Designing a minibinder against a bacterial arginine repressor

The target is a bacterial arginine repressor, with the sequence: MTKPKTISGKDTKTLIEALRMILQSNTVGTQEEIKLALEELGHEVNQSKISRLLRRLGAVKTTNERRQTIYTLPIDPAPPASKSIMSELITSIHTNESLIVIHTNPGSASLIGRLLDHHREPLMILGTVAGDDTVFIAPQSVKKIMKTLQLIQTFLAQMT

The starting minibinder is: SYAAYVRQLKRDVERLLEEAIREVKSPKSRAFLELLLYILRETDPDEGDIRAIEVLTMAVLRRQ

Computed backbone of the complex, before any changes:
């Protein structure tokens, strides 16, 4: 099944965020691999567009722990070891303008959901659903979802 | 039995939390551990919840 392939000026921000996610995975080492990964996410781009975006983001080639050459983003220093203890359980936090999604280590999503539900009102959360490794968070207002995201990120970061 | 195993795990993690609460110096860390203890005692957690609580408790202790 082919995924939709649509690129426009409006979609440039979505494309850049998709590329950032791919580069942060530390799994792609060629522009063809990047192109294929973007196509899996529904973005059709040519190599010259990919090359320009890589330069815009400051991507560099480096070697991962498996001795493979990969593209990576050179500067965002890895969060210091003194960052929130939640990094022991949480692998990522994302939003798609309607929901906030937290990915966790296996088995940890229920606890994260419980912590957020305990503070639902000050975090502007309408509700949460936790699976094994994923928490879906419904914001009280989609118009203010970025505020809800900021509140959640601050809440999780202040847990020492 | 599995139920007995989970009960023993809960008791072990409860003891760990009580000890950690006595040992930590930071009021923020103590408040967080007290919230974990509340969840452990009052919300009928499953094995995954209990193990996640253990991981976080150990992380607090390592970072102080």
């Amino acid at each position: 099944m082919t995924k939709p392939k649509t690129i426009s000026g409006k979609d440039t921000k979505t494309l850049i965020e998709a590329l950032r996610m791919i580069l942060q995975s530390n799994t792609v080492g060629t522009q063809e691999e990047i192109k294929l990964a973007l196509e899996e996410l529904g973005h059709e781009v040519n190599q010259s567009k990919i090359s320009r975006l890589l330069r815009r983001l400051g991507a560099v080639k480096t070697t991962n722990e498996r001795r493979q050459t990969i593209y990576t983003l050179p500067i965002d220093p890895a969060p210091p070891a003194s960052k929130s203890i939640m990094s022991e359980l949480i692998t990522s936090i994302h939003t798609n303008e309607s929901l906030i999604v937290i990915h966790t280590n296996p088995g940890s999503a229920s606890l994260i959901g419980r912590l957020l539900d305990h503070h639902r009102e000050p975090l502007m959360i309408l509700g949460t659903v936790a699976g094994d490794d994923t928490v879906f968070i419904a914001p009280q207002s989609v118009k203010k979802i970025m505020k809800t995201l900021q509140l959640i990120q601050t809440f999780l970061a202040q847990m020492t | 039995s599995y139920a007995a195993y989970v009960r023993q795990l809960k008791r072990d993690v409860e003891r760990l939390l009580e000890e950690a609460i006595r040992e930590v110096k930071s009021p923020k860390s103590r408040a967080f551990l007290e919230l974990l203890l509340y969840i452990l005692r009052e919300t009928d957690p499953d094995e995954g919840d209990i193990r996640a609580i253990e991981v976080l408790t150990m992380a607090v202790l390592r970072r102080q």

All structures and binding effects here, however reasonable they look, are computed rather than measured.

1. We begin with L35E, in the binder's second helix, and predicted affinity rises sharply over the starting design, our first reference. The leucine lies against the target's L115 and H118. Glutamate still touches L115, but it also reaches H119 and hydrogen-bonds to both histidines. The likely lesson is that these histidines offer polar partners that a hydrocarbon side chain cannot use. This mutant becomes the reference.

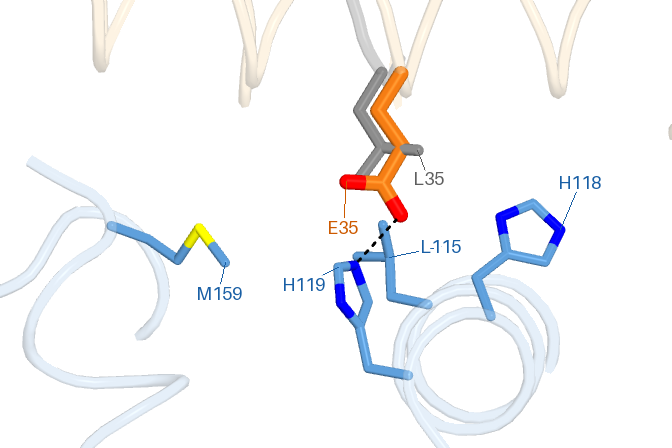
L35E beside target residues L115, H118, H119 and M159, with the old side chain in gray, the new one in orange and the target's residues in blue. The close-ups each come from a single predicted structure, whose polar contacts are dashed; a bond that most other predictions lack is treated as absent in the text.

2. Next comes V55R, in the third helix, and predicted affinity falls steeply. Valine rests against the target's E88 and L89, whereas arginine only grazes those two and N105. You might expect a salt bridge with E88, but none appears. In this setting, we seem to trade a snug contact for a loose one, so the reference stays.

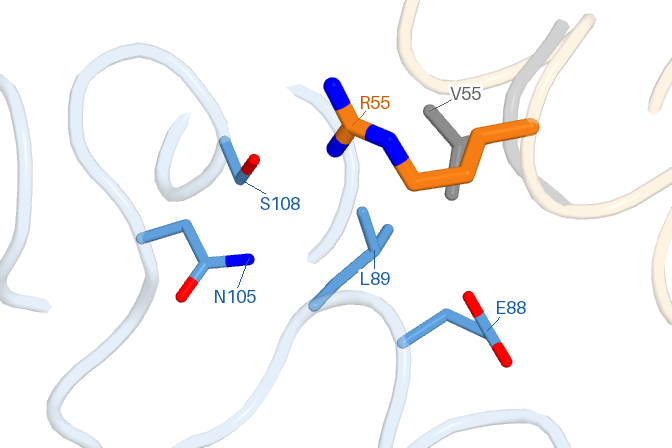
V55R with target residues E88, L89, N105 and S108.

3. With A59T, one turn farther along, predicted affinity falls. Both side chains sit against the target's I85 and E88, so the contacts alone do not explain it. Perhaps the branched threonine fits less easily, or suits the helix less well. We keep alanine.

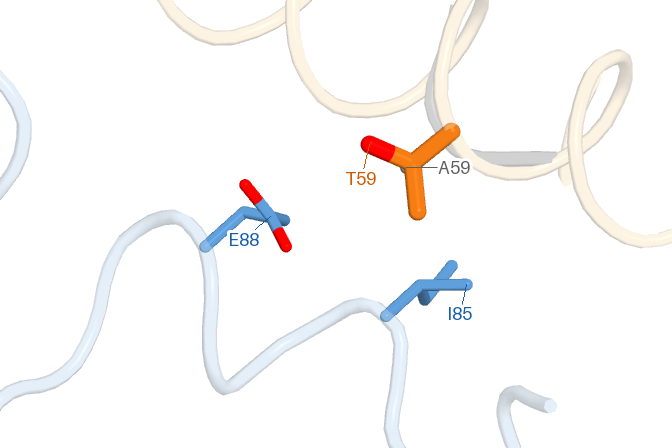
A59T next to the target's I85 and E88.

4. The mutant E34R+D49M+I53R brings a large fall in predicted affinity. In the reference, binder residue E34, in the second helix, has no lasting contact with the target. In the third helix, D49 hydrogen-bonds to the target's S110 and the backbone of L111 and forms a salt bridge with R114, while the binder's I53 leans on that same leucine. The mutant cannot be placed reliably on the target, and we cannot blame any single mutation. The reference stands.

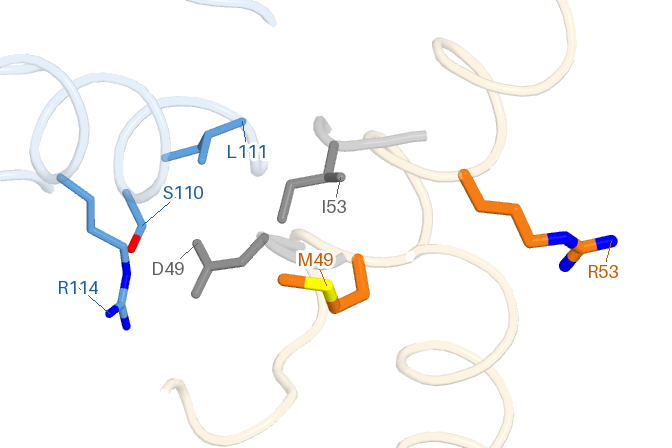
D49M and I53R, with the mutant laid onto the reference's pose, near target residues S110, L111 and R114.

5. For R63Y, near the end of the third helix, predicted affinity falls a long way. The arginine lies along the target's I85 and pairs its charge with E88. Tyrosine yields no trustworthy binding arrangement, so we have no new contacts to inspect. A flexible, positive side chain plausibly suits this spot, where a hydrophobic residue adjoins an acidic one. Arginine stays.

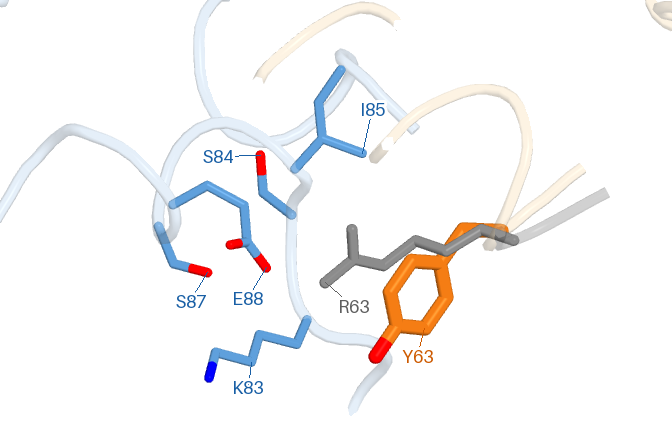
R63Y superimposed on the reference's pose, with target residues K83, S84, I85, S87 and E88.

6. Now take D49W alone: predicted affinity falls sharply. Tryptophan keeps a hydrogen bond to the target's S110 and presses against S110, L111 and R114, but it gives up the salt bridge and the bond to the L111 backbone. Elsewhere, the binder's F32 and I39 lose the target's L115 and L111, respectively, and binder T43 loses its backbone hydrogen bond to target R114. The bulky ring may be prying its neighbors off the surface. We leave it behind.

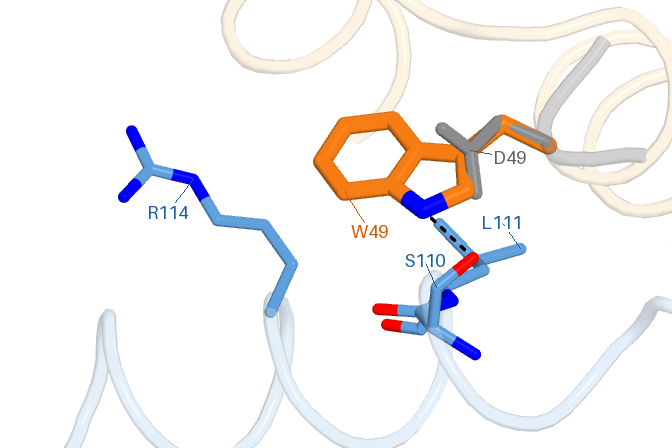
D49W among the target's S110, L111 and R114.

7. V55Y makes predicted affinity fall by a wide margin. Tyrosine keeps valine's contact with the target's L89 and adds a hydrogen bond to E88. But the binder's F32, A52 and L56 lose their respective contacts with the target's L115, L89 and M86. Accommodating the ring apparently costs more in hydrophobic packing than the new bond repays. The reference is unchanged.

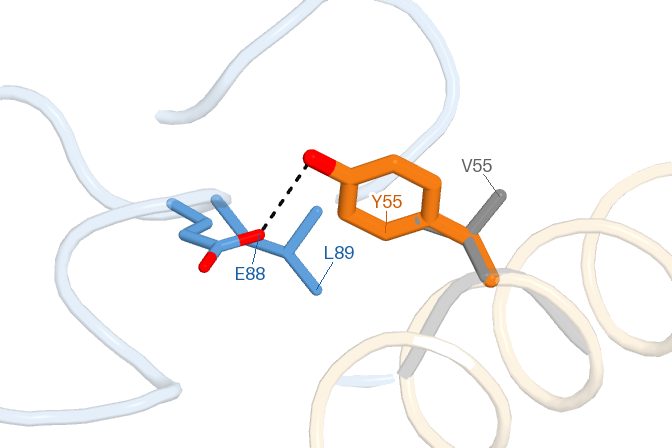
V55Y with target residues E88 and L89, the old binder laid onto the new pose.

8. With P45A+I53A+V55R, predicted affinity rises. Binder position 45, in the loop before the third helix, only brushes the target's R114 either way. Shortening the binder's I53 nearly removes its contact with target L111, which binder L36 now reaches. The binder's R55 lies against target L89, as valine does, and hydrogen-bonds to the backbone of E88, while binder T43 loses its backbone bond to target R114. Recall that V55R alone is costly. A smaller residue at 53 may let the helices settle differently and give the arginine a better seat, but we cannot separate the contributions. All three mutations enter the new reference.

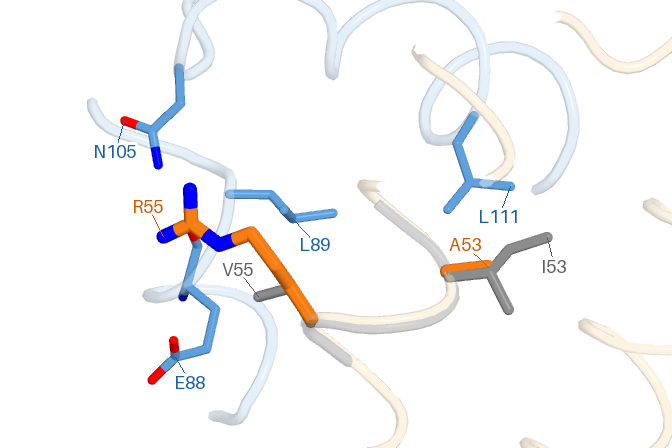
V55R and I53A with target residues E88, L89, N105 and L111.

9. On that background we test D49M, and predicted affinity rises. Aspartate's hydrogen bonds and its salt bridge to the target's R114 give way to methionine packing against S110 and L111. The binder's E42 gains a hydrogen bond to target H118, and binder T43 loses its remaining one to target R114. Unlike tryptophan, methionine is slim and flexible, so it may cover this patch without displacing its neighbors, although the two are tested on different backgrounds. We carry M49 forward.

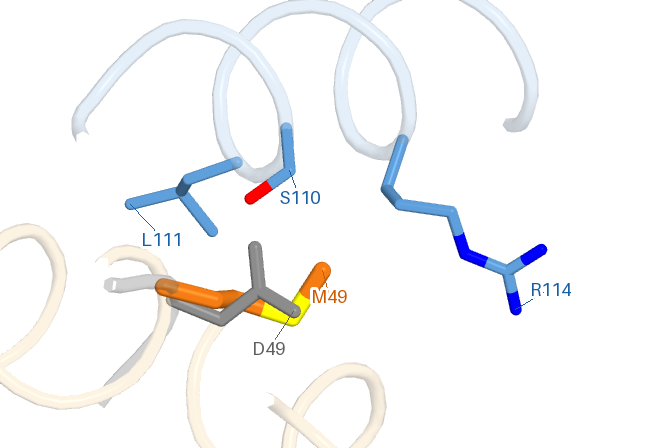
D49M beside target residues S110, L111 and R114.

10. Back in the second helix, I39R produces a steep fall in predicted affinity. In this reference, isoleucine nestles among the target's L111, R114, L115 and H118. Arginine hydrogen-bonds to H118 and stays against R114, but abandons both leucines. The binder's F32 also loses target I85 and L115, and binder Y38 loses target H118. This looks like a hydrophobic anchor that a polar bond cannot replace, and we keep it.

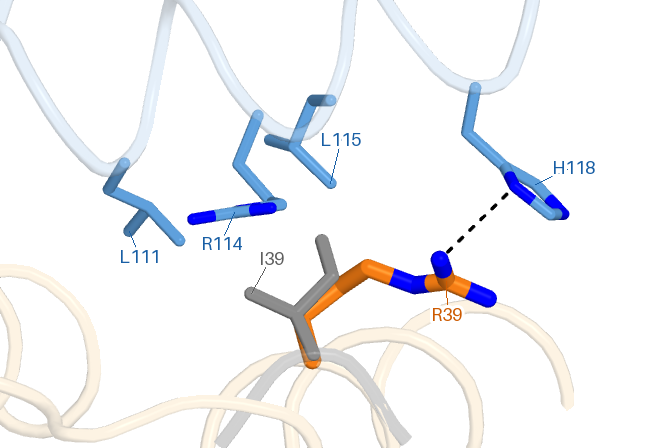
I39R with the target's L111, R114, L115 and H118.

11. For A3E+R11E+E35I, predicted affinity falls. Binder positions 3 and 11, in the first helix, make no stable target contact before or after. At 35, isoleucine touches the target's H118 but gives up L115 and H119, including the hydrogen bond to the latter. The binder's I39 and E42 also lose interactions with target H118. Losing E35 is the natural suspect, given our first mutant, though the other mutations could contribute. None is retained.

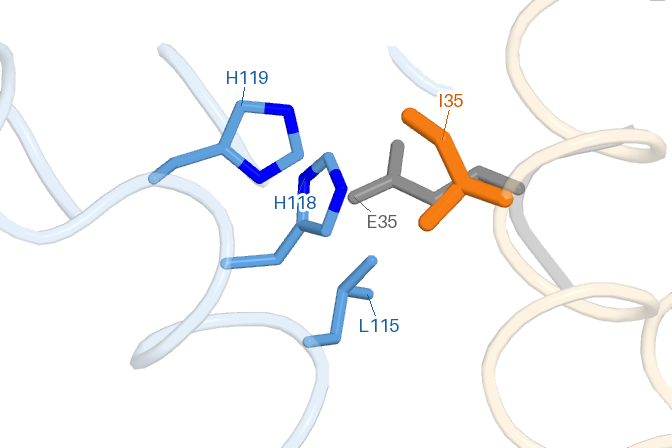
E35I near target residues L115, H118 and H119.

12. When we make A53F, predicted affinity falls sharply. Alanine scarcely reaches the target's L111, and phenylalanine packs against it, but the binder's L36 and I39 both lose that leucine. Binder E42 also loses its bond to target H118, while binder R63 gains a salt bridge with target E88. The ring seems to claim L111 at the second helix's expense, so alanine remains.

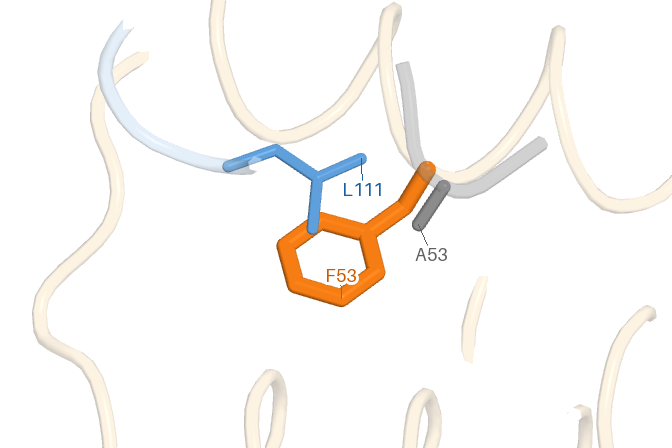
A53F and the target's L111.

13. E42R, in the second helix, leaves predicted affinity about level. Glutamate forms a salt bridge with the target's R114 and a hydrogen bond to H118, while arginine makes no persistent contact. Those bonds evidently add little on balance, perhaps because water competes for the same groups. The reference keeps E42.

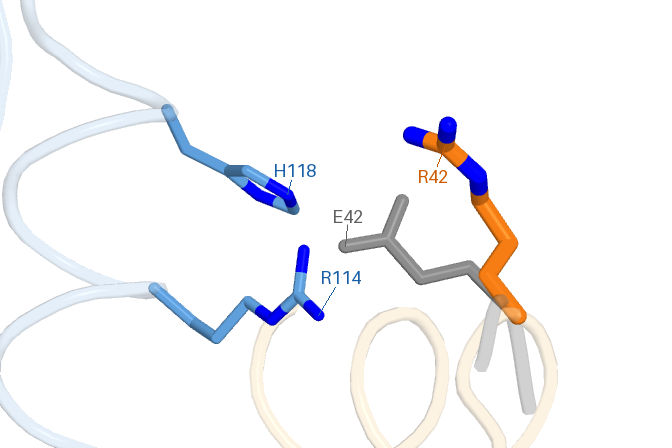
E42R alongside target residues R114 and H118.

14. With G48E, early in the third helix, we see predicted affinity fall. Glycine just skims the target's G107. Glutamate makes fuller contact there, but brings its negative charge close to the target's D132, so repulsion is a plausible cause. The binder's L56 also loses target I85, and binder E42 loses its bond to target H118. We stay with glycine.

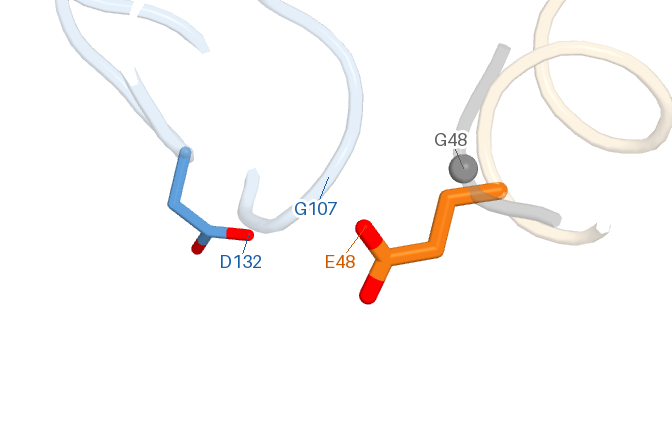
G48E with the target's G107 and D132.

15. A53E gives a fall in predicted affinity. Glutamate makes more contact with the target's L111 than alanine does, and the binder's E42 loses its hydrogen bond to target H118. Since that bond seems dispensable, the likelier cost is placing a longer, charged side chain against a leucine. The reference holds.

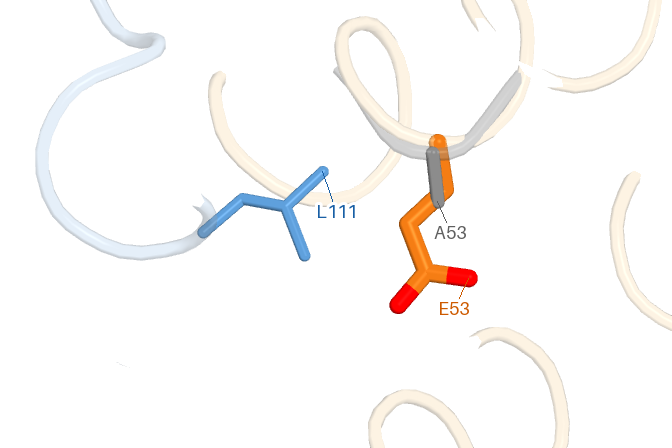
A53E next to target residue L111.

16. Combine G48E+A52F+A53Y, all in the third helix, and predicted affinity falls heavily. In the reference, the binder's A52 tucks against the target's L89, S108 and L111, while binder G48 and A53 lightly touch target G107 and L111, respectively. No dependable complex emerges for the mutant. Crowding is a reasonable guess when three small residues all grow, but we cannot assign it to one of them. We set this mutant aside.

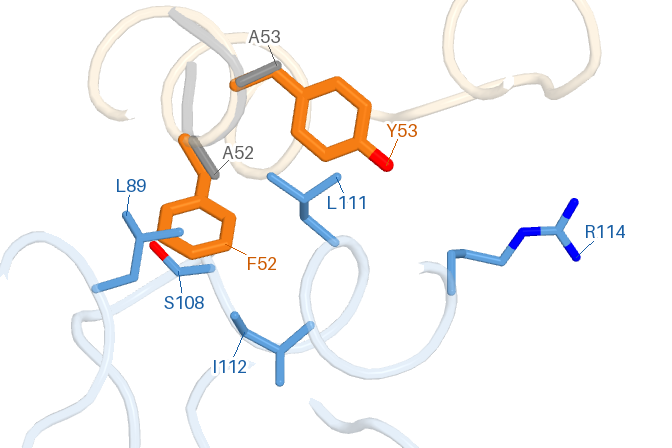
A52F and A53Y overlaid on the reference's pose, with target residues L89, S108, L111, I112 and R114.

17. For A3E+Q8E+E34K, predicted affinity is essentially unchanged. These positions, in the binder's first and second helices, have no sustained contact with the target in either design, which probably explains why they tolerate the altered charges. The reference stays as it is.

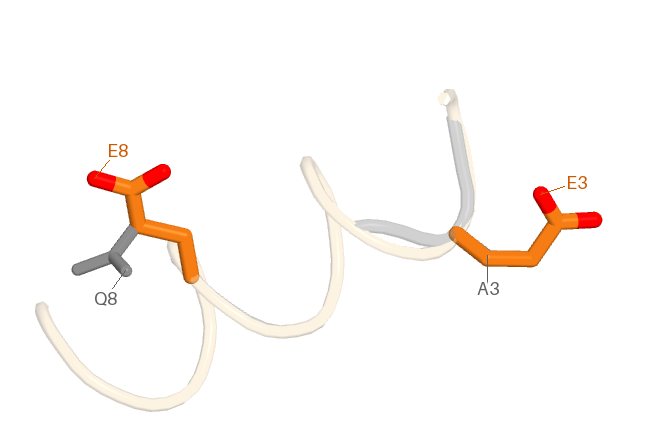
A3E and Q8E, with the old binder laid onto the new pose and no target residue close enough to draw.

18. With A53Y on its own, predicted affinity falls greatly. Alanine's glancing contact with the target's L111 gives way to a mutant whose position on the target is uncertain. Taken with phenylalanine and glutamate, this suggests that the reference has little room for a larger side chain here. We keep alanine.

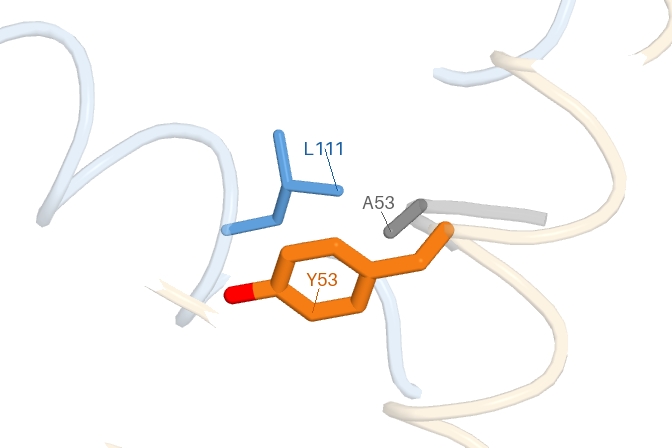
A53Y beside the target's L111.

The best design is therefore the ninth mutant, which carries L35E+P45A+D49M+I53A+V55R and has a predicted affinity far above that of the start. Its sequence is: SYAAYVRQLKRDVERLLEEAIREVKSPKSRAFLEELLYILRETDADEGMIRAAERLTMAVLRRQ

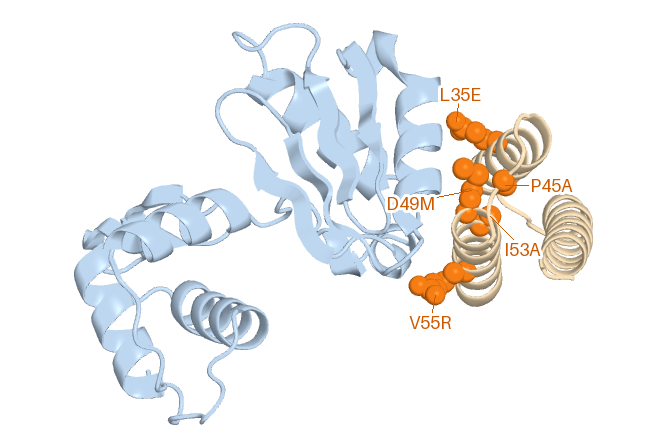
The whole final complex, with the target in pale blue, the binder in pale orange and the side chains that differ from the start as orange spheres.

So what does this target want? The predictions favor a hydrophobic face spread over two binder helices. From the second helix, F32, L36 and I39 together cover the target's I85, L111, L115 and M159, with I39 an apparent anchor. From the third, M49, A52, L56 and V60 cover the target's I85, M86, L89 and L111. Flexible methionine suits binder position 49 in the final setting, and small residues are favored at 48, 53 and 59, and probably at 52.

Around that face, the predictions favor glutamate at binder position 35, toward the target's H119, and arginine at 63, beside target S84 and I85. The binder's R62 pairs with target E88, though its value is untested, and R55 is favored only along with its companion mutations. Binder position 42 and the tested positions away from the interface appear more forgiving. What the predictions disfavor is an aromatic ring at binder position 49, 53, 55 or 63, a charge at 39 or 53, and an acid near the target's D132. Above all, they warn against gaining one local contact at the cost of the packing around it.